Interviewer: A loop methionine stands out at this site on the DUF1059 domain-containing protein from Methanothrix sp.

The target sequence is: MSMAKEEYKQLSCSDIGMACGFQVRAKTSDEVMKHAKTHATEAHSLKEISSNTEKKIKDNIKTVSVDVPEKK

The starting minibinder is: SNNFTELEQDLYNDIIKSMRENVREMGREGGRAGLRAARRKERRAFRGLLPAQRREAYRILEETIARVARAIQ

Backbone model:
Amino acid sequence: MSMAKEEYKQLSCSDIGMACGFQVRAKTSDEVMKHAKTHATEAHSLKEISSNTEKKIKDNIKTVSVDVPEKK
Amino acid sequence: SNNFTELEQDLYNDIIKSMRENVREMGREGGRAGLRAARRKERRAFRGLLPAQRREAYRILEETIARVARAIQ
Repeated sequence: MSMAKEEYKQLSCSDIGMACGFQVRAKTSDEVMKHAKTHATEAHSLKEISSNTEKKIKDNIKTVSVDVPEKK
Repeated sequence: SNNFTELEQDLYNDIIKSMRENVREMGREGGRAGLRAARRKERRAFRGLLPAQRREAYRILEETIARVARAIQ
């Protein structure tokens, strides 16, 4: 089985100093941020994230390499 | 002591601001019953905070509830 590397963007609550198990992985940082905002509203009762905080969260989004099968 | 990064502090501040807004809104809409519901909601939300932040958040929540309760008497 041949493997290839694909890059994903990832964020977890622990990456930003929250004590919860939420994690999201998506192809783009914008998708990651969209899901993170939904989680914050639902899980942490957060109505708005300031632009300064949003920028800092985006700066903490990780790029991870994932082994995926090459065969179709 | 509380040696939090700027991000941790900024996010905590946003959560506290949102809590104050939620308590005021729920108290206006539901009076004392609304304030009890707000307490339950916000305490659940605070479980995600770091321990030191959580302790402070609980204190601020009760102060906020008390202030709103006085305002709607």

How do they meet?

Designer: That methionine, Met18, touches binder Leu11, Ile15 and Leu49. The binder's first helix also covers target Ile16 and Leu46, with salt bridges to target Lys47 and Lys56. All structures and binding effects here are computed predictions, not measurements.

Interviewer: With histidine in place of binder Leu7, serine in place of Glu8, tyrosine in place of Lys41 and leucine in place of Gly48, would binding stay the same?

Designer: No, predicted binding decreases, and the binder has no reliable placement. Leu7's packing on target Ile16 and Gly48's backbone hydrogen bond to target Ala19 may suffer, but no edit is isolated.

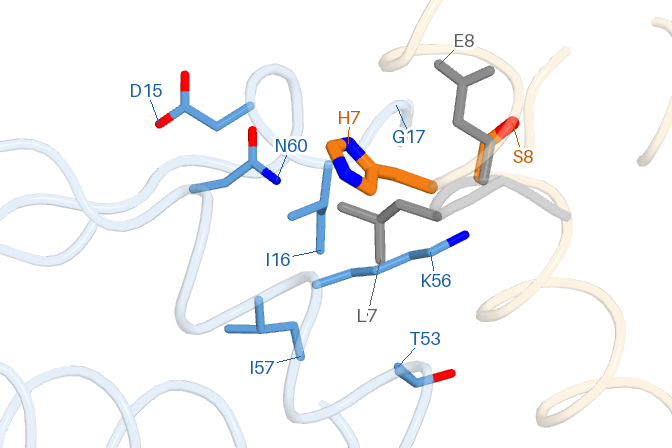
Histidine in place of Leu7 and serine in place of Glu8 near target Ile16 and Gly17, with old side chains gray, new ones orange and target residues blue. Here and below, any dashes link polar atoms that lie close in one sampled model; a bond that most other predictions lack is treated as absent in the text.

Interviewer: Do lysine in place of Leu7, methionine in place of Glu8, leucine in place of Ala45 and glycine in place of Arg47 affect binding at all?

Designer: Yes, they weaken predicted binding and leave docking uncertain. Lysine may be too polar beside target Ile16, or leucine too bulky where Ala45 meets target His44.

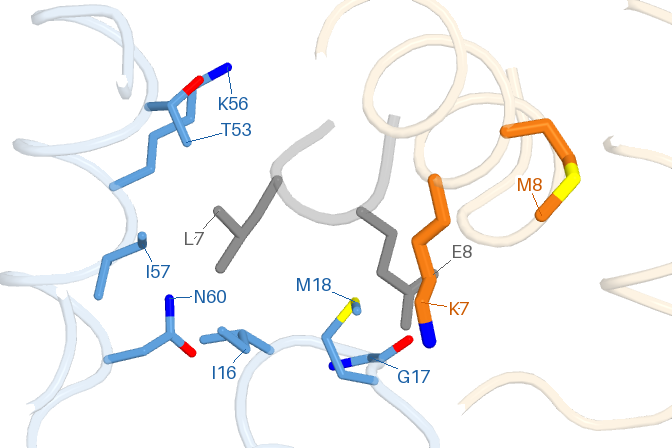
Lysine in place of Leu7 and methionine in place of Glu8, overlaid on the earlier pose near target Ile16 and Gly17.

Interviewer: Is it an improvement to put lysine in place of Leu11, phenylalanine in place of Glu21, glycine in place of Glu42 and phenylalanine in place of Leu50?

Designer: No, a predicted regression, without a clear pose. Leu11 nestles against target Ile16, Met18 and Thr53, so burying a charge there is one possible cause.

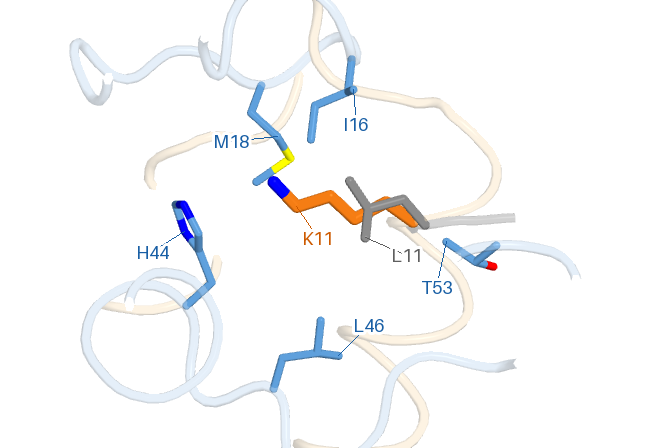
Lysine in place of Leu11, overlaid on the earlier pose near target Ile16 and Met18.

Interviewer: If valine in place of Phe4 were the only difference, would binding hold steady?

Designer: No, it is expected to fall. Placement becomes uncertain, which the contacts don't explain: Phe4 has no consistent target partner.

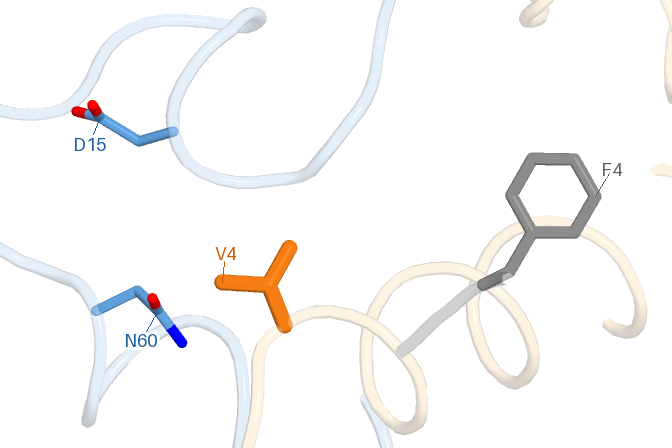
Valine in place of Phe4, overlaid on the earlier pose near target Asp15 and Asn60.

Interviewer: Does leucine in place of Ile15 do anything?

Designer: Yes, it weakens modelled binding, leaving no dependable pose. Ile15 rests against target Met18 and Leu46, where different branching may fit less well.

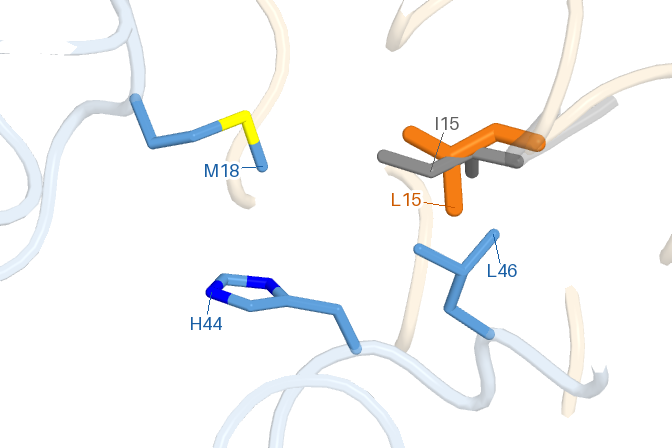
Leucine in place of Ile15, near target Met18, His44 and Leu46.

Interviewer: Do valine in place of Phe4, glutamine in place of Asn13, methionine in place of Glu42 and arginine in place of Leu50 improve on the start?

Designer: Yes, a predicted improvement, and this becomes the parent, the design carried forward. Met42 packs against target Ser45, which glutamate only grazes. Val4 and Arg50 just brush the target, and Gln13 has no steady partner. At target Lys47, binder Glu21 gains packing while Asn22 loses a hydrogen bond. No single edit can take the credit.

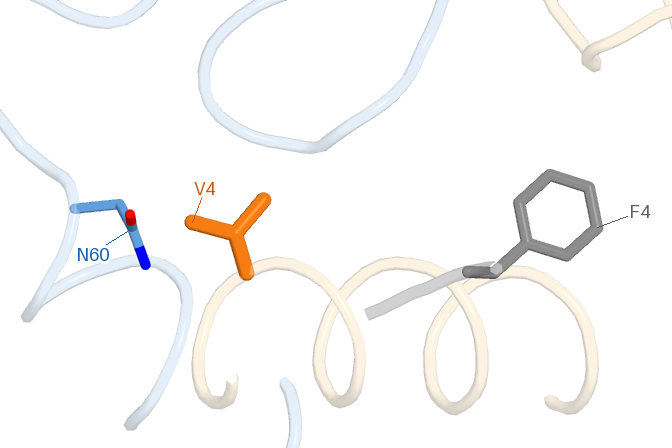
Valine in place of Phe4 near target Asn60, with the old binder overlaid on the new pose.

Interviewer: If this parent had leucine in place of Ile15, would binding be unchanged?

Designer: No, predicted binding decreases. Leucine keeps the contact with target Leu46 and adds target His44, while binder Ser18 gains packing on target Lys47. Those gains don't explain the decline.

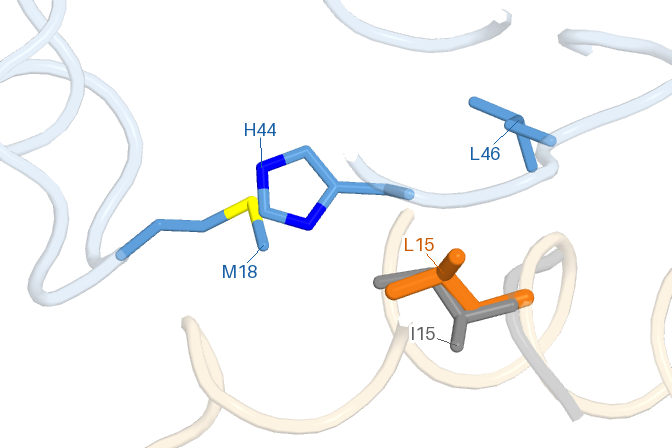
Leucine in place of Ile15, beside target His44 and Leu46.

Interviewer: Does valine in place of Leu7 make any difference?

Designer: Yes, it strengthens predicted binding and joins the parent. Both side chains touch target Ile16, Lys56 and Ile57. Binder Glu6 and Asp10 now pack against that lysine, though Glu6 loses its salt bridge. Perhaps the smaller valine lets the helix settle closer.

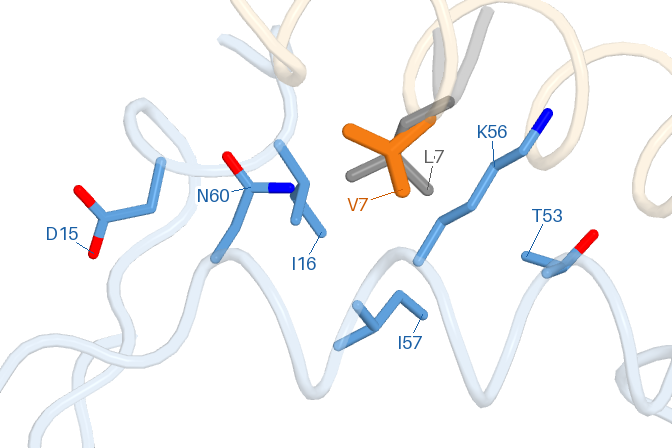
Valine in place of Leu7, near target Ile16, Lys56 and Ile57.

Interviewer: Is phenylalanine in place of Val4 an improvement?

Designer: No, a computed regression. In this parent Val4 lies against target Asp15, while phenylalanine finds no steady contact. Since valine does worse in the starting design, its value apparently depends on the surrounding sequence.

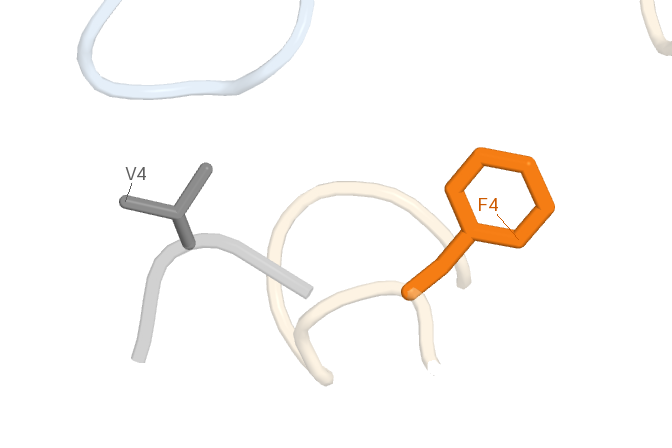
Phenylalanine in place of Val4, with the old binder overlaid on the new pose.

Interviewer: With only isoleucine in place of Glu6, would binding remain the same?

Designer: No, predicted binding drops sharply, with no trustworthy pose. Glu6 leans on target Lys56, and its negative charge may matter even without a salt bridge.

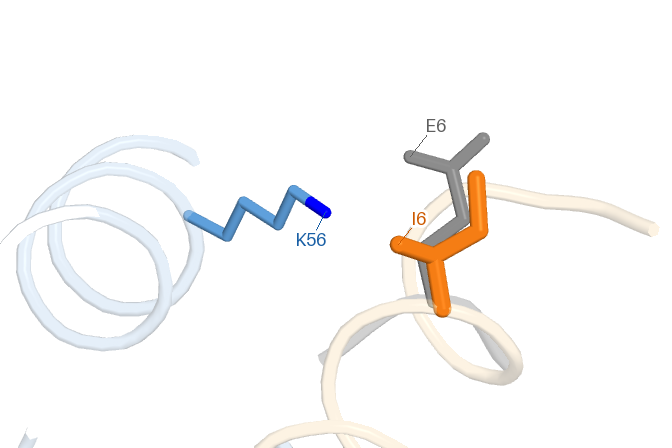
Isoleucine in place of Glu6, near target Lys56.

Interviewer: Does lysine in place of Met42 have any effect?

Designer: Yes, it greatly weakens modelled binding, and docking is unresolved. Methionine's packing against target Ser45 suggests that an uncharged side chain suits this spot.

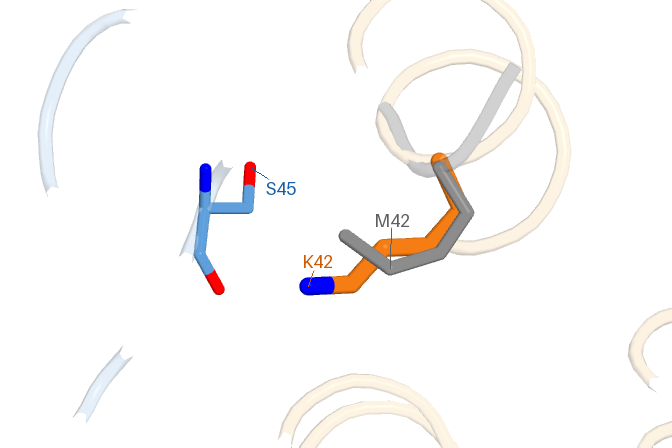
Lysine in place of Met42, near target Ser45.

Interviewer: Is binding better with alanine in place of both Glu6 and Asp14, and glutamate in place of both Val7 and Ala45?

Designer: No, this trial is a large predicted regression, with no settled pose. Alanine cannot reproduce Asp14's hydrogen bonds to target Ser50 and Thr53, and the glutamates put charge where small nonpolar residues meet target Ile16 and His44. Any of these could contribute.

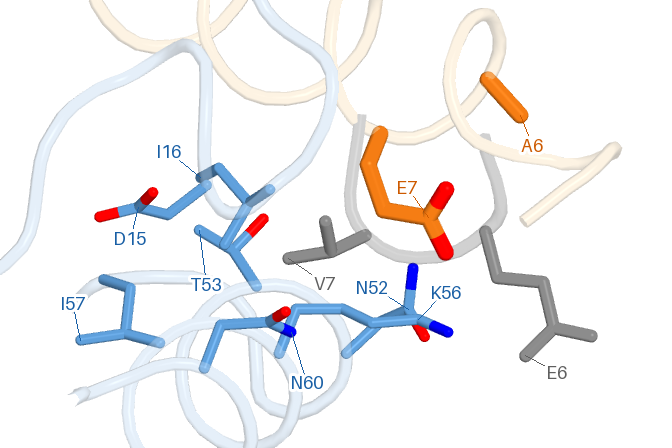
Glutamate in place of Val7 and alanine in place of Glu6, near target Ile16 and Lys56.

Interviewer: If asparagine in place of Glu8 were the sole edit, would binding stay level?

Designer: No, it is predicted to increase, so the parent takes asparagine. Glutamate simply rests on target Gly17, whereas the shorter amide also hydrogen-bonds to the backbone of target Ile16 and Gly17. Its ability to donate hydrogen bonds probably suits this exposed backbone. Binder Arg50 gains a bond to Gly17 too, while Glu6 loses its packing on target Lys56.

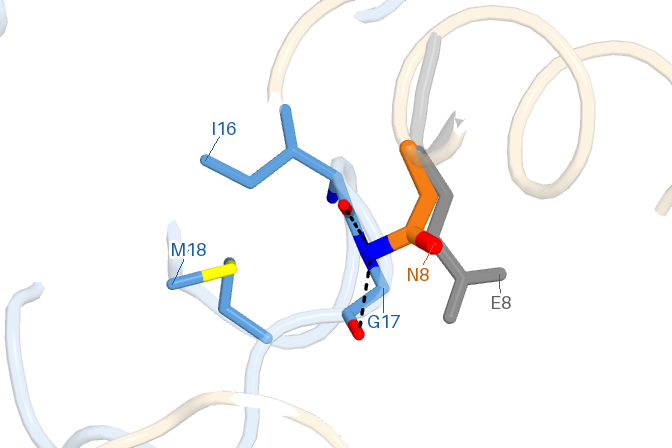
Asparagine in place of Glu8, near target Ile16, Gly17 and Met18.

Interviewer: Do glycine in place of Val7, tyrosine in place of Leu49 and asparagine in place of Arg50 change anything?

Designer: Yes, predicted binding is far weaker and placement unreliable. Glycine removes the side chain facing target Ile16 and may loosen the helix. The other edits could disturb contacts with target Met18 and Gly17.

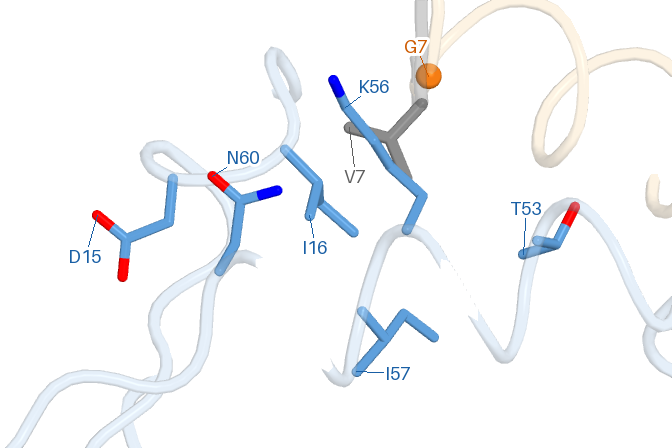
Glycine in place of Val7, near target Ile16, Lys56 and Ile57.

Interviewer: Do asparagine in place of Asp14, arginine in place of Lys41 and isoleucine in place of Ala45 amount to an improvement?

Designer: No, a large computed regression, with no convincing pose. Asp14's carboxylate may accept bonds from target Ser50 and Thr53 better than an amide, and isoleucine may crowd target His44. Lys41 hardly reaches the target, but the trial cannot separate these edits.

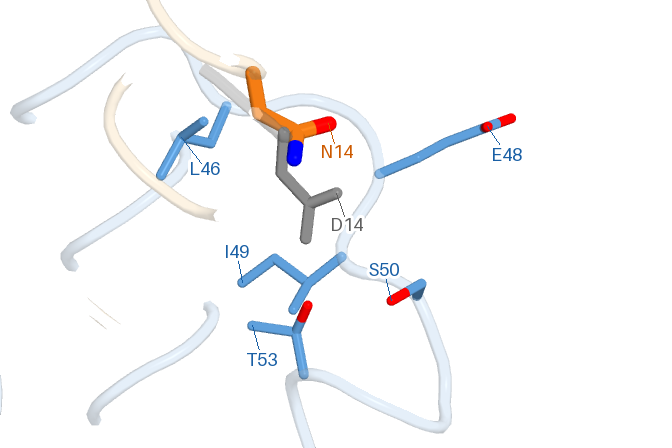
Asparagine in place of Asp14, near target Ser50 and Thr53.

Interviewer: With leucine in place of both Ile15 and Glu21, and glutamine in place of Arg50, would binding remain the same?

Designer: No, predicted binding increases, and all three are kept. Leu15 touches target His44 as well as Leu46, Leu21 takes over glutamate's packing on target Lys47, and Gln50 keeps the hydrogen bond to target Gly17 without arginine's packing. Leu15 alone does worse in both earlier trials, so the gain may come from its companions or the changed background.

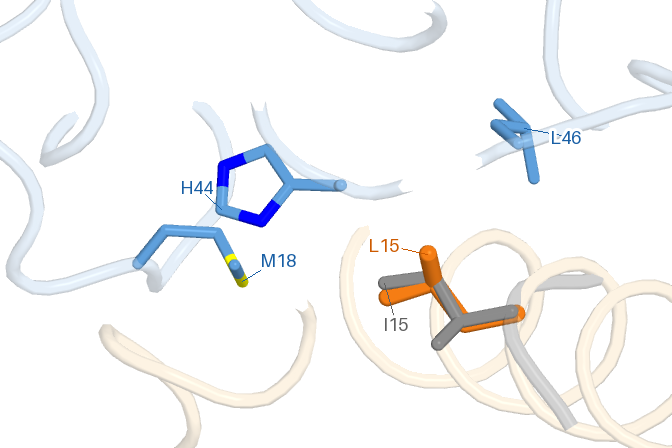
Leucine in place of Ile15, with target Met18, His44 and Leu46.

Interviewer: Which design is best overall?

Designer: That one, with a confidently modelled interface and far better predicted binding than the start: SNNVTEVNQDLYQDLIKSMRLNVREMGREGGRAGLRAARRKMRRAFRGLQPAQRREAYRILEETIARVARAIQ

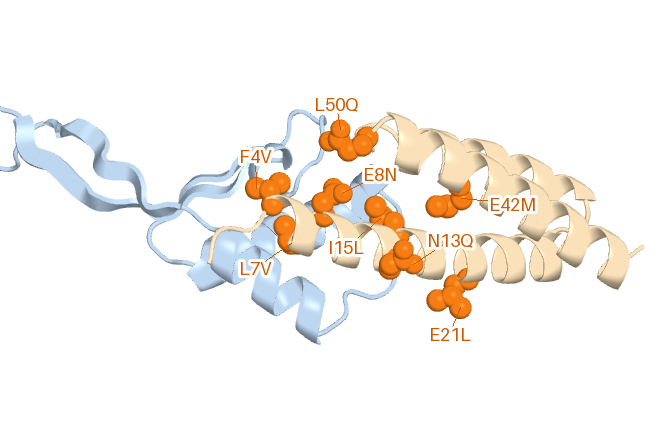
The whole final complex, with the target pale blue, the binder pale orange and side chains that differ from the start as orange spheres.

Interviewer: What does this target want from a binder?

Designer: The predictions favor a nonpolar core, with binder Val7, Leu11 and Leu49 covering target Ile16 and Met18. Around it they favor short polar side chains: Asn8 for the target backbone at Ile16 and Gly17, and Asp14 for target Ser50 and Thr53. Acidic binder Asp10 and Glu25 pair with target Lys56 and Lys47, while uncharged Met42 and small Ala45 meet target Ser45 and His44.

Single edits support Glu6, Val7, Asn8, Met42 and, in context, Val4; the rest is inferred from contacts or grouped edits. The predictions disfavor isoleucine at binder position 6 and lysine at 42 and, less certainly, charge at 7 or 11, glycine at 7, bulk at 45 and losing the carboxylate at 14.